Substitutions in a nanobody modelled against a streptococcal helix-turn-helix protein

The starting design was a 122-residue nanobody that sat against a helix-turn-helix domain-containing protein from Streptococcus, using all three CDR loops and part of its framework. All structures and outcomes described here were computed, and none was measured. Numbering is sequential along each chain.

Starting design: QVQLVESGGGLVQAGGSLRLSCAASGRTSSILSMGWFRQAPGKERDIVAAIVLDRPETYYADSVKGRFTISRDNAKNTVYLQMNSLKPEDTAVYYCNAFSPDESTGRTYDSWGQGTQVTVSS

Target: MNFFYEVKAKEWLSIIINDYYSQQKEKKINPDDNQALDNVKHYINDHLTTTIPQDLLAKIAMMSKTKLKNLFKFKYNMTITEYIQEQRMNLAEHLLTTTQLEIKEVANAVGYKSHSRFSSLFKKYIGVYPHELKKQTTLLSTRLPCDTCCNQTCQLQNNS

The predicted pose of the binder on its target:
Amino acid sequence: MNFFYEVKAKEWLSIIINDYYSQQKEKKINPDDNQALDNVKHYINDHLTTTIPQDLLAKIAMMSKTKLKNLFKFKYNMTITEYIQEQRMNLAEHLLTTTQLEIKEVANAVGYKSHSRFSSLFKKYIGVYPHELKKQTTLLSTRLPCDTCCNQTCQLQNNS
Amino acid sequence: QVQLVESGGGLVQAGGSLRLSCAASGRTSSILSMGWFRQAPGKERDIVAAIVLDRPETYYADSVKGRFTISRDNAKNTVYLQMNSLKPEDTAVYYCNAFSPDESTGRTYDSWGQGTQVTVSS
Repeated sequence: MNFFYEVKAKEWLSIIINDYYSQQKEKKINPDDNQALDNVKHYINDHLTTTIPQDLLAKIAMMSKTKLKNLFKFKYNMTITEYIQEQRMNLAEHLLTTTQLEIKEVANAVGYKSHSRFSSLFKKYIGVYPHELKKQTTLLSTRLPCDTCCNQTCQLQNNS
Repeated sequence: QVQLVESGGGLVQAGGSLRLSCAASGRTSSILSMGWFRQAPGKERDIVAAIVLDRPETYYADSVKGRFTISRDNAKNTVYLQMNSLKPEDTAVYYCNAFSPDESTGRTYDSWGQGTQVTVSS
């Protein structure tokens, strides 16, 4: 009981703090540049598992590569490369926990040809090597935050 | 957010066929993967089939390989499960799943439909 309310209070504080910093960052970036950064992020999301050259992203943003890299990191708190890698590893984790695809097949599905490169990145972002996670069985629905359970998502996973 | 609506479930005799549909709406452009899960009475929810959007990779559980086919219609954001040669052990509630990033945080989440019942009589 008390642990649940303490977690909820920390989540609310984190949301308020993040909203404040997000508003301050948007004030420091002109509106056209803000829209260009959003367009780049949407392009990355829509093409996540493909090759994404940074020259192309700079063209989409109508910026130099240096300006784009600096503004993207300023707005989103990570580099473009880190954003792509993290999103790919989140998809890889999903595939490893929900399917019986081989690790090589998962690496290919998220855009990596090198198994050793994929495994190193997976450890970096997920915290364990892919083979370690594959030995662990987790229900897909248990990866959501606790506040998602308050929306009855966890209850749907227990339908019998 | 992403909302999922399943349809196409029902009662069918063994050996028959059904086609399930899952229509996605809302913020669908960033969906990374979609799939079908099922839960039989007294059992855990298990994966049936999955696709990674914009990739050729597909997954089928061993129990359904050769009988079930997952496909998609990106123009309508709809995923289908064609179920052929149905057996009584395929009886379950079938759930559609979508795996997406949260645009505001970049963290990923699952979306689930409410499920559609499939019953295969002998």

In CDR1, binder L32 lay against target L48 and L91, while framework residues F37 and I47 covered target T98. CDR2 met target T49, L95, T99 to L101, N108 and A109. In CDR3, binder F99 rested on target N90, L91 and H94, and the loop made polar contacts with target K41, Q87 and R143. Each mutant of the binder was compared with the working design, the best obtained up to that point.

Y59K replaced a CDR2 tyrosine that lay along target T99, Q100 and L101 and hydrogen-bonded to the Q100 backbone. The modelled interface deteriorated, and the mutant could not be placed reliably. A flexible, charged lysine probably covered this loop less well than the ring.

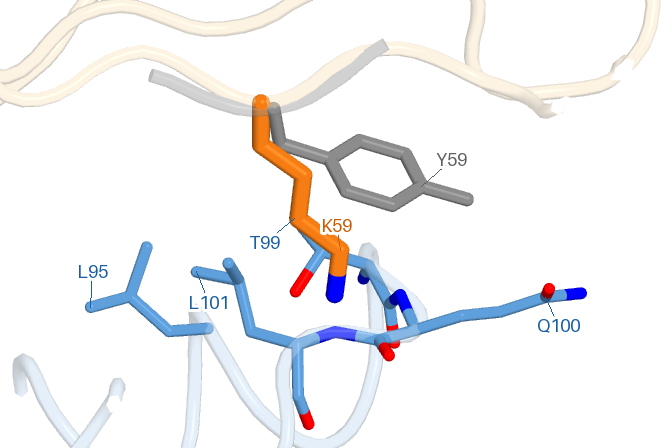
Binder Y59K overlaid on the earlier pose near target L95, T99, Q100 and L101, with the old side chain gray, the new one orange and target residues blue. Throughout, dashed lines are the polar contacts of just the one model drawn; the text follows the consensus of the predictions, so the two can differ.

E103P altered a CDR3 glutamate whose backbone hydrogen-bonded to target K41. The substitution was predicted to destabilize the complex. No dependable pose emerged; proline restricts the backbone and may have disturbed the way this design docked.

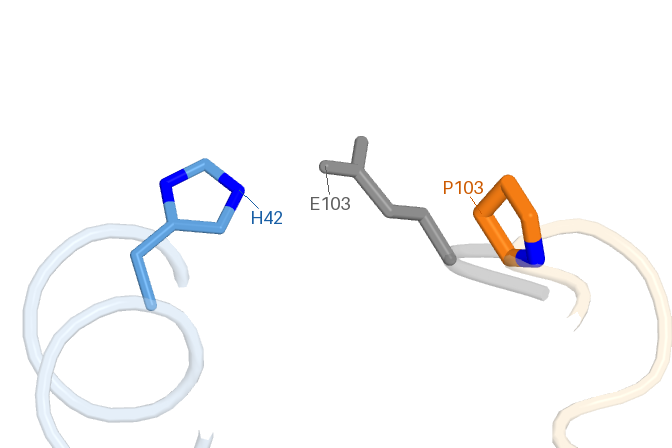
Binder E103P overlaid on the earlier pose beside target H42.

P101G removed a CDR3 proline that only grazed target Q87. The modelled interface deteriorated, leaving the binding geometry uncertain. With so little contact to lose, the likelier cost was added flexibility in the loop.

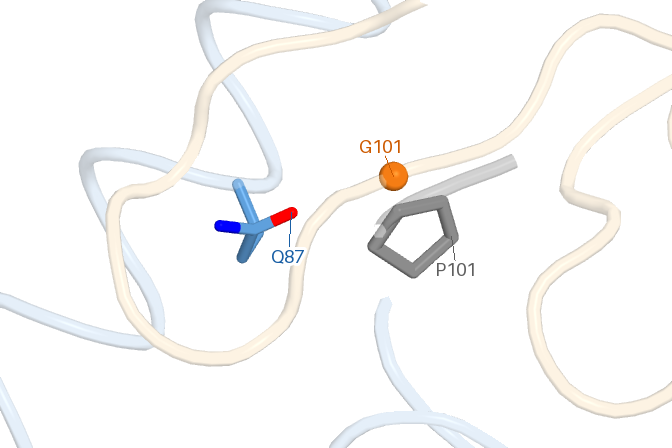
Binder P101G overlaid on the earlier pose beside target Q87.

E57F exchanged a CDR2 glutamate resting on target A109 for phenylalanine. It was predicted to stabilize the complex greatly, and the mutant became the working design. The ring reached both target L101 and A109, a nonpolar patch that presumably suited it better than a carboxylate. As the pose shifted, binder L32 met target N45, binder D54 engaged target H47 and the L48 backbone, and binder V52 drew back from target L95.

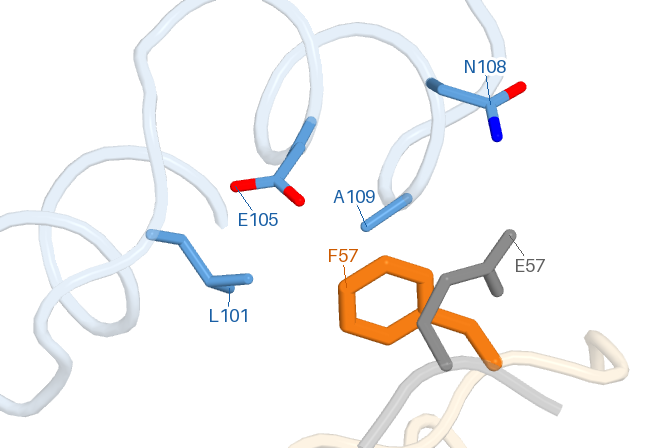
Binder E57F with target L101, E105, N108 and A109.

S33E and V52P were introduced together. Binder S33 had lightly touched target L91 and H94, and binder V52 had skimmed target T49, L91, L95 and A109. The modelled interface deteriorated sharply, and no reliable pose remained. A charge near target L91 or a proline distorting CDR2 could have been responsible, but the two were not separated.

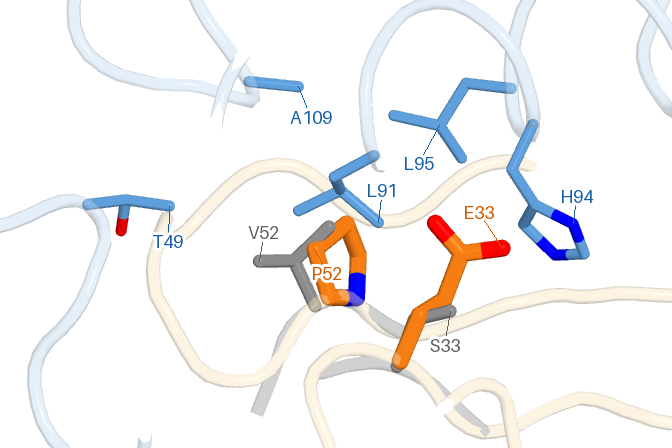
Binder S33E and V52P overlaid on the earlier pose near target T49, L91, H94, L95 and A109.

D110P changed a CDR3 aspartate that now made only marginal contact, with target H94. The substitution was predicted to destabilize the complex severely. The mutant had no well-defined placement, perhaps because proline was incompatible with the backbone at the base of CDR3.

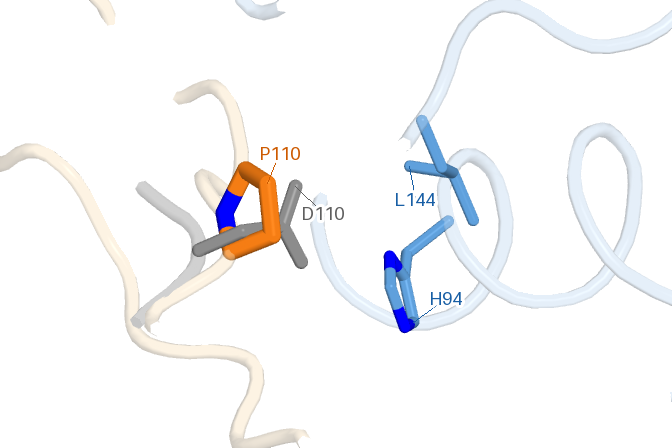
Binder D110P overlaid on the earlier pose near target H94 and L144.

Y59W enlarged the ring that lay on target T99 and L101 and bonded through its hydroxyl to the target Q100 backbone. A large deterioration of the modelled interface followed, with no trustworthy pose. The bulkier indole probably could not reproduce the fit and bonding geometry of tyrosine.

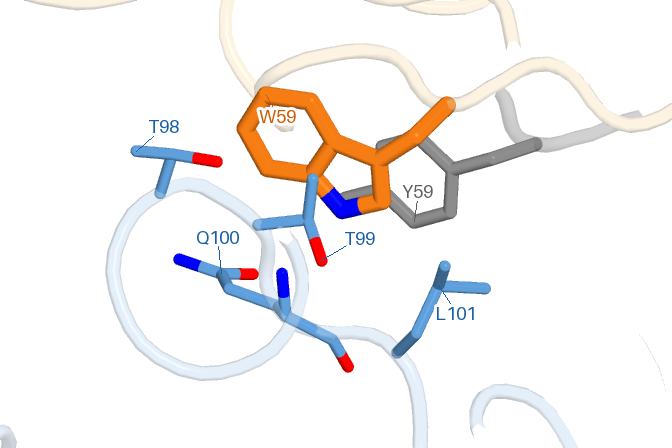
Binder Y59W with target T98, T99, Q100 and L101.

R107D reversed the charge of a CDR3 residue that had no persistent contact with the target. It was predicted to destabilize the complex strongly. The aspartate likewise found no lasting partner, and the nanobody adopted a different pose. Direct contacts did not explain the result.

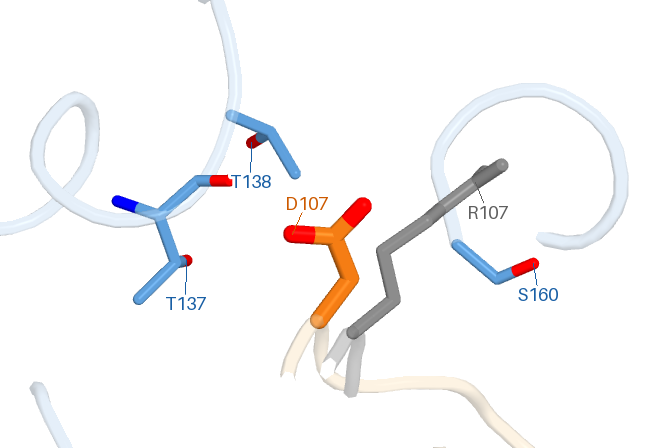
Binder R107D near target T137, T138 and S160, with the earlier binder overlaid on the new pose.

Y59F removed only the hydroxyl from the tyrosine that bonded to the target Q100 backbone. The modelled interface deteriorated. Phenylalanine still lay along target T99, Q100 and L101 but made no hydrogen bond, suggesting that this bond added to the contribution of the ring.

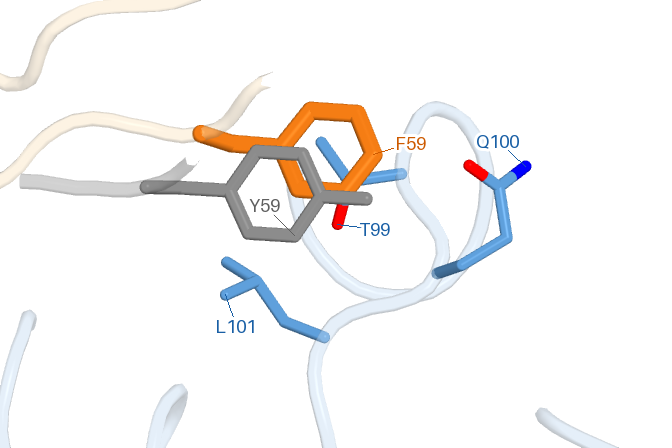
Binder Y59F with target T99, Q100 and L101.

D54G was combined with E103P. Binder D54 had contacted target H47 and hydrogen-bonded to target L48 and T49, while binder E103 had bonded to target K41 and H42. The modelled interface improved, and both substitutions were carried forward. Binder G54 merely brushed target D46, but P103 nestled among target M78, Y83, E86 and Q87. In the shifted pose, binder S29 met target H42, and binder P101 engaged target Q87 and N90. Binder R55 lost its bond to the target T49 backbone, and binder T108 left target N90. The new proline packing plausibly helped, but E103P alone had been unfavorable in the starting design, so any benefit from it apparently depended on G54, F57 or both.

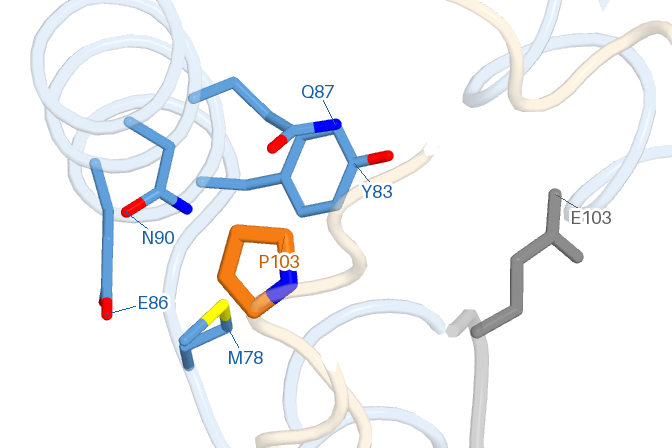
Binder E103P with target M78, Y83, E86, Q87 and N90, with the earlier binder overlaid on the new pose.

V52K and N97D together replaced a CDR2 valine lying against target L91 and a CDR3 asparagine just within reach of target H94. The pair was predicted to destabilize the complex greatly, and the pose became uncertain. Either new charge may have been costly to bury, although neither was tested alone.

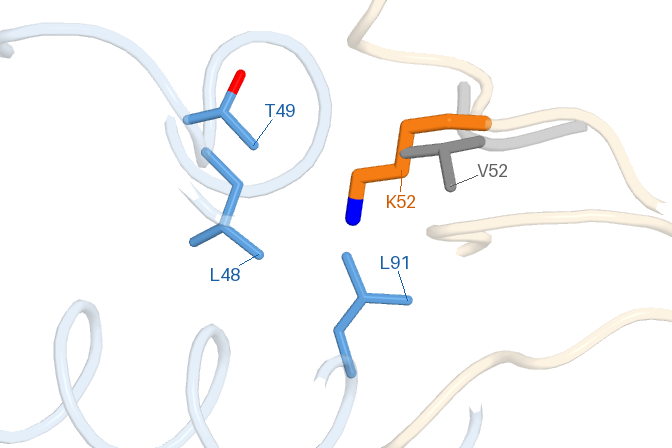
Binder V52K overlaid on the earlier pose near target L48, T49 and L91.

R55G removed a CDR2 arginine that hydrogen-bonded to target T49 and the target N108 backbone. It was predicted to stabilize the complex and entered the working design. Glycine itself scarcely contacted target T49, but the pose shifted, and the backbone of binder G54 bonded to the backbones of target L48 and T49 and to the T49 side chain. A smaller, more flexible turn probably allowed this close approach.

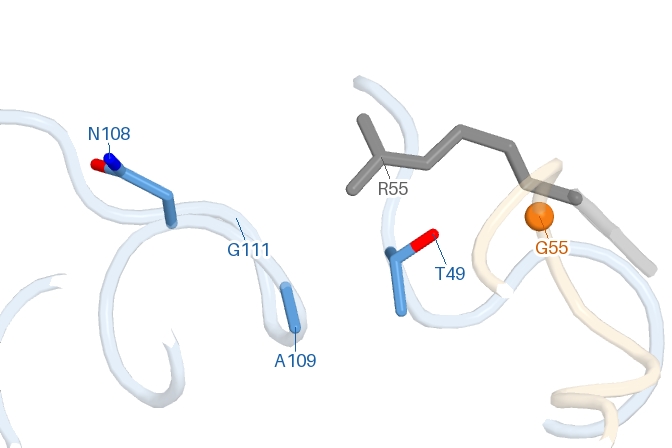
Binder R55G with target T49, N108, A109 and G111.

S29E and L32T both changed CDR1. Binder S29 had touched target H42 and bonded to it through the backbone, and binder L32 had sat among target N45, L48, Q87 and L91. The modelled interface deteriorated. In a shifted pose, binder E29 still touched target H42 but bonded to N45, and binder P101 gained packing against target Q87. Binder T32 reached only target L48 and L91. Reduced coverage by the shorter threonine was a possible cause, though the glutamate could also have contributed.

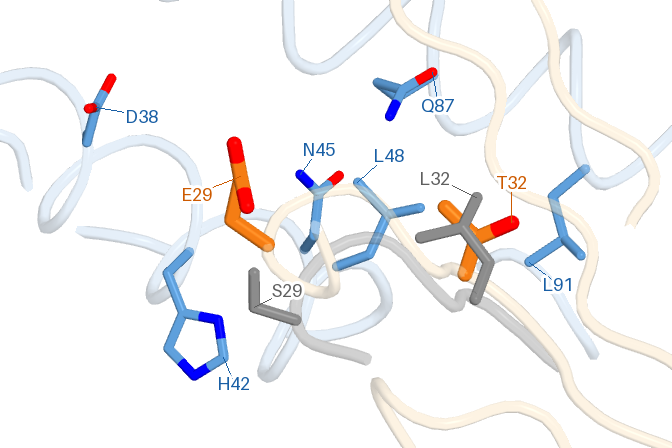
Binder S29E and L32T with target D38, H42, N45, L48, Q87 and L91.

Y59S kept a hydroxyl but removed the ring that covered target T99 and L101. The substitution was predicted to destabilize the complex markedly. Serine still contacted both residues and bonded to the target Q100 and L101 backbones, but the nanobody moved, and binder G54 lost its bond to target L48. Bringing so short a side chain within reach may have compromised the fit elsewhere.

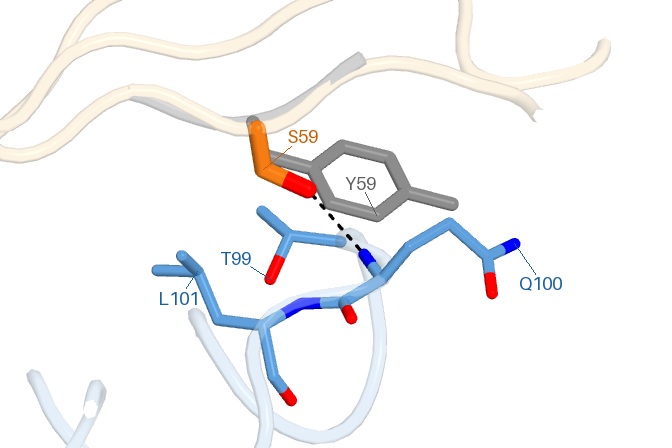
Binder Y59S with target T99, Q100 and L101, with the earlier binder overlaid on the new pose.

F57Y added a hydroxyl to the ring resting on target L101 and A109. The modelled interface was essentially unchanged, and F57 was retained. Tyrosine made the same contacts, suggesting that the ring was what mattered.

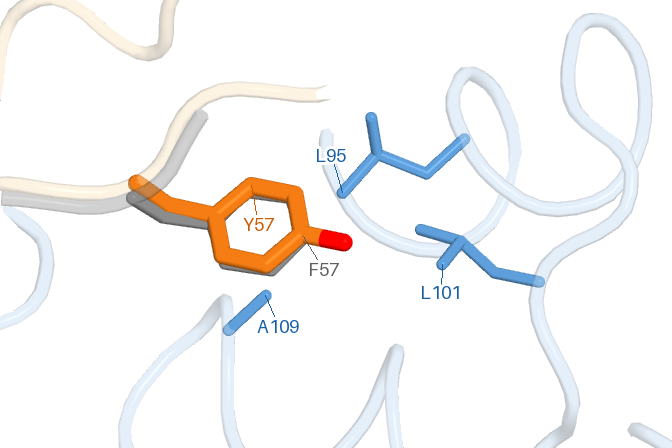
Binder F57Y with target L95, L101 and A109.

The best design overall carried D54G, R55G, E57F and E103P. Its interface was predicted with confidence and was greatly improved over that of the starting design.

Final design: QVQLVESGGGLVQAGGSLRLSCAASGRTSSILSMGWFRQAPGKERDIVAAIVLGGPFTYYADSVKGRFTISRDNAKNTVYLQMNSLKPEDTAVYYCNAFSPDPSTGRTYDSWGQGTQVTVSS

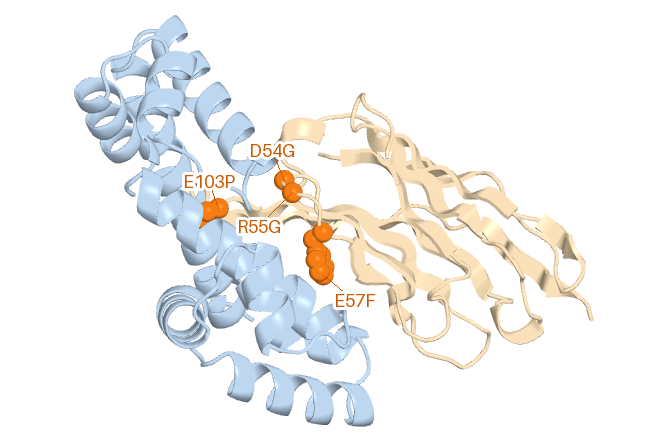
The whole final complex, with the target pale blue, the binder pale orange and side chains differing from the start as orange spheres.

Against this target, the predictions favored phenylalanine or tyrosine at binder position 57, over target L101 and A109. At binder position 59, they favored tyrosine over lysine, tryptophan, phenylalanine and serine, probably because it combined a well-fitting ring with a bond to the target Q100 backbone. Glycines at binder positions 54 and 55 suited backbone pairing with target L48 and T49, and proline at 103 fitted against target M78 and Y83 when accompanied by the CDR2 changes. Nonpolar binder residues carried much of the remaining interface, with L32 and V52 on target L91, F37 and I47 on target T98, and F99 on target N90 and H94. Binder K76 and D102 formed salt bridges with target D46 and K41, respectively, although these were never varied. In the binder, the predictions disfavored glycine at 101, aspartate at 107, proline at 110, and the paired substitutions that replaced L32 or V52 while introducing charge.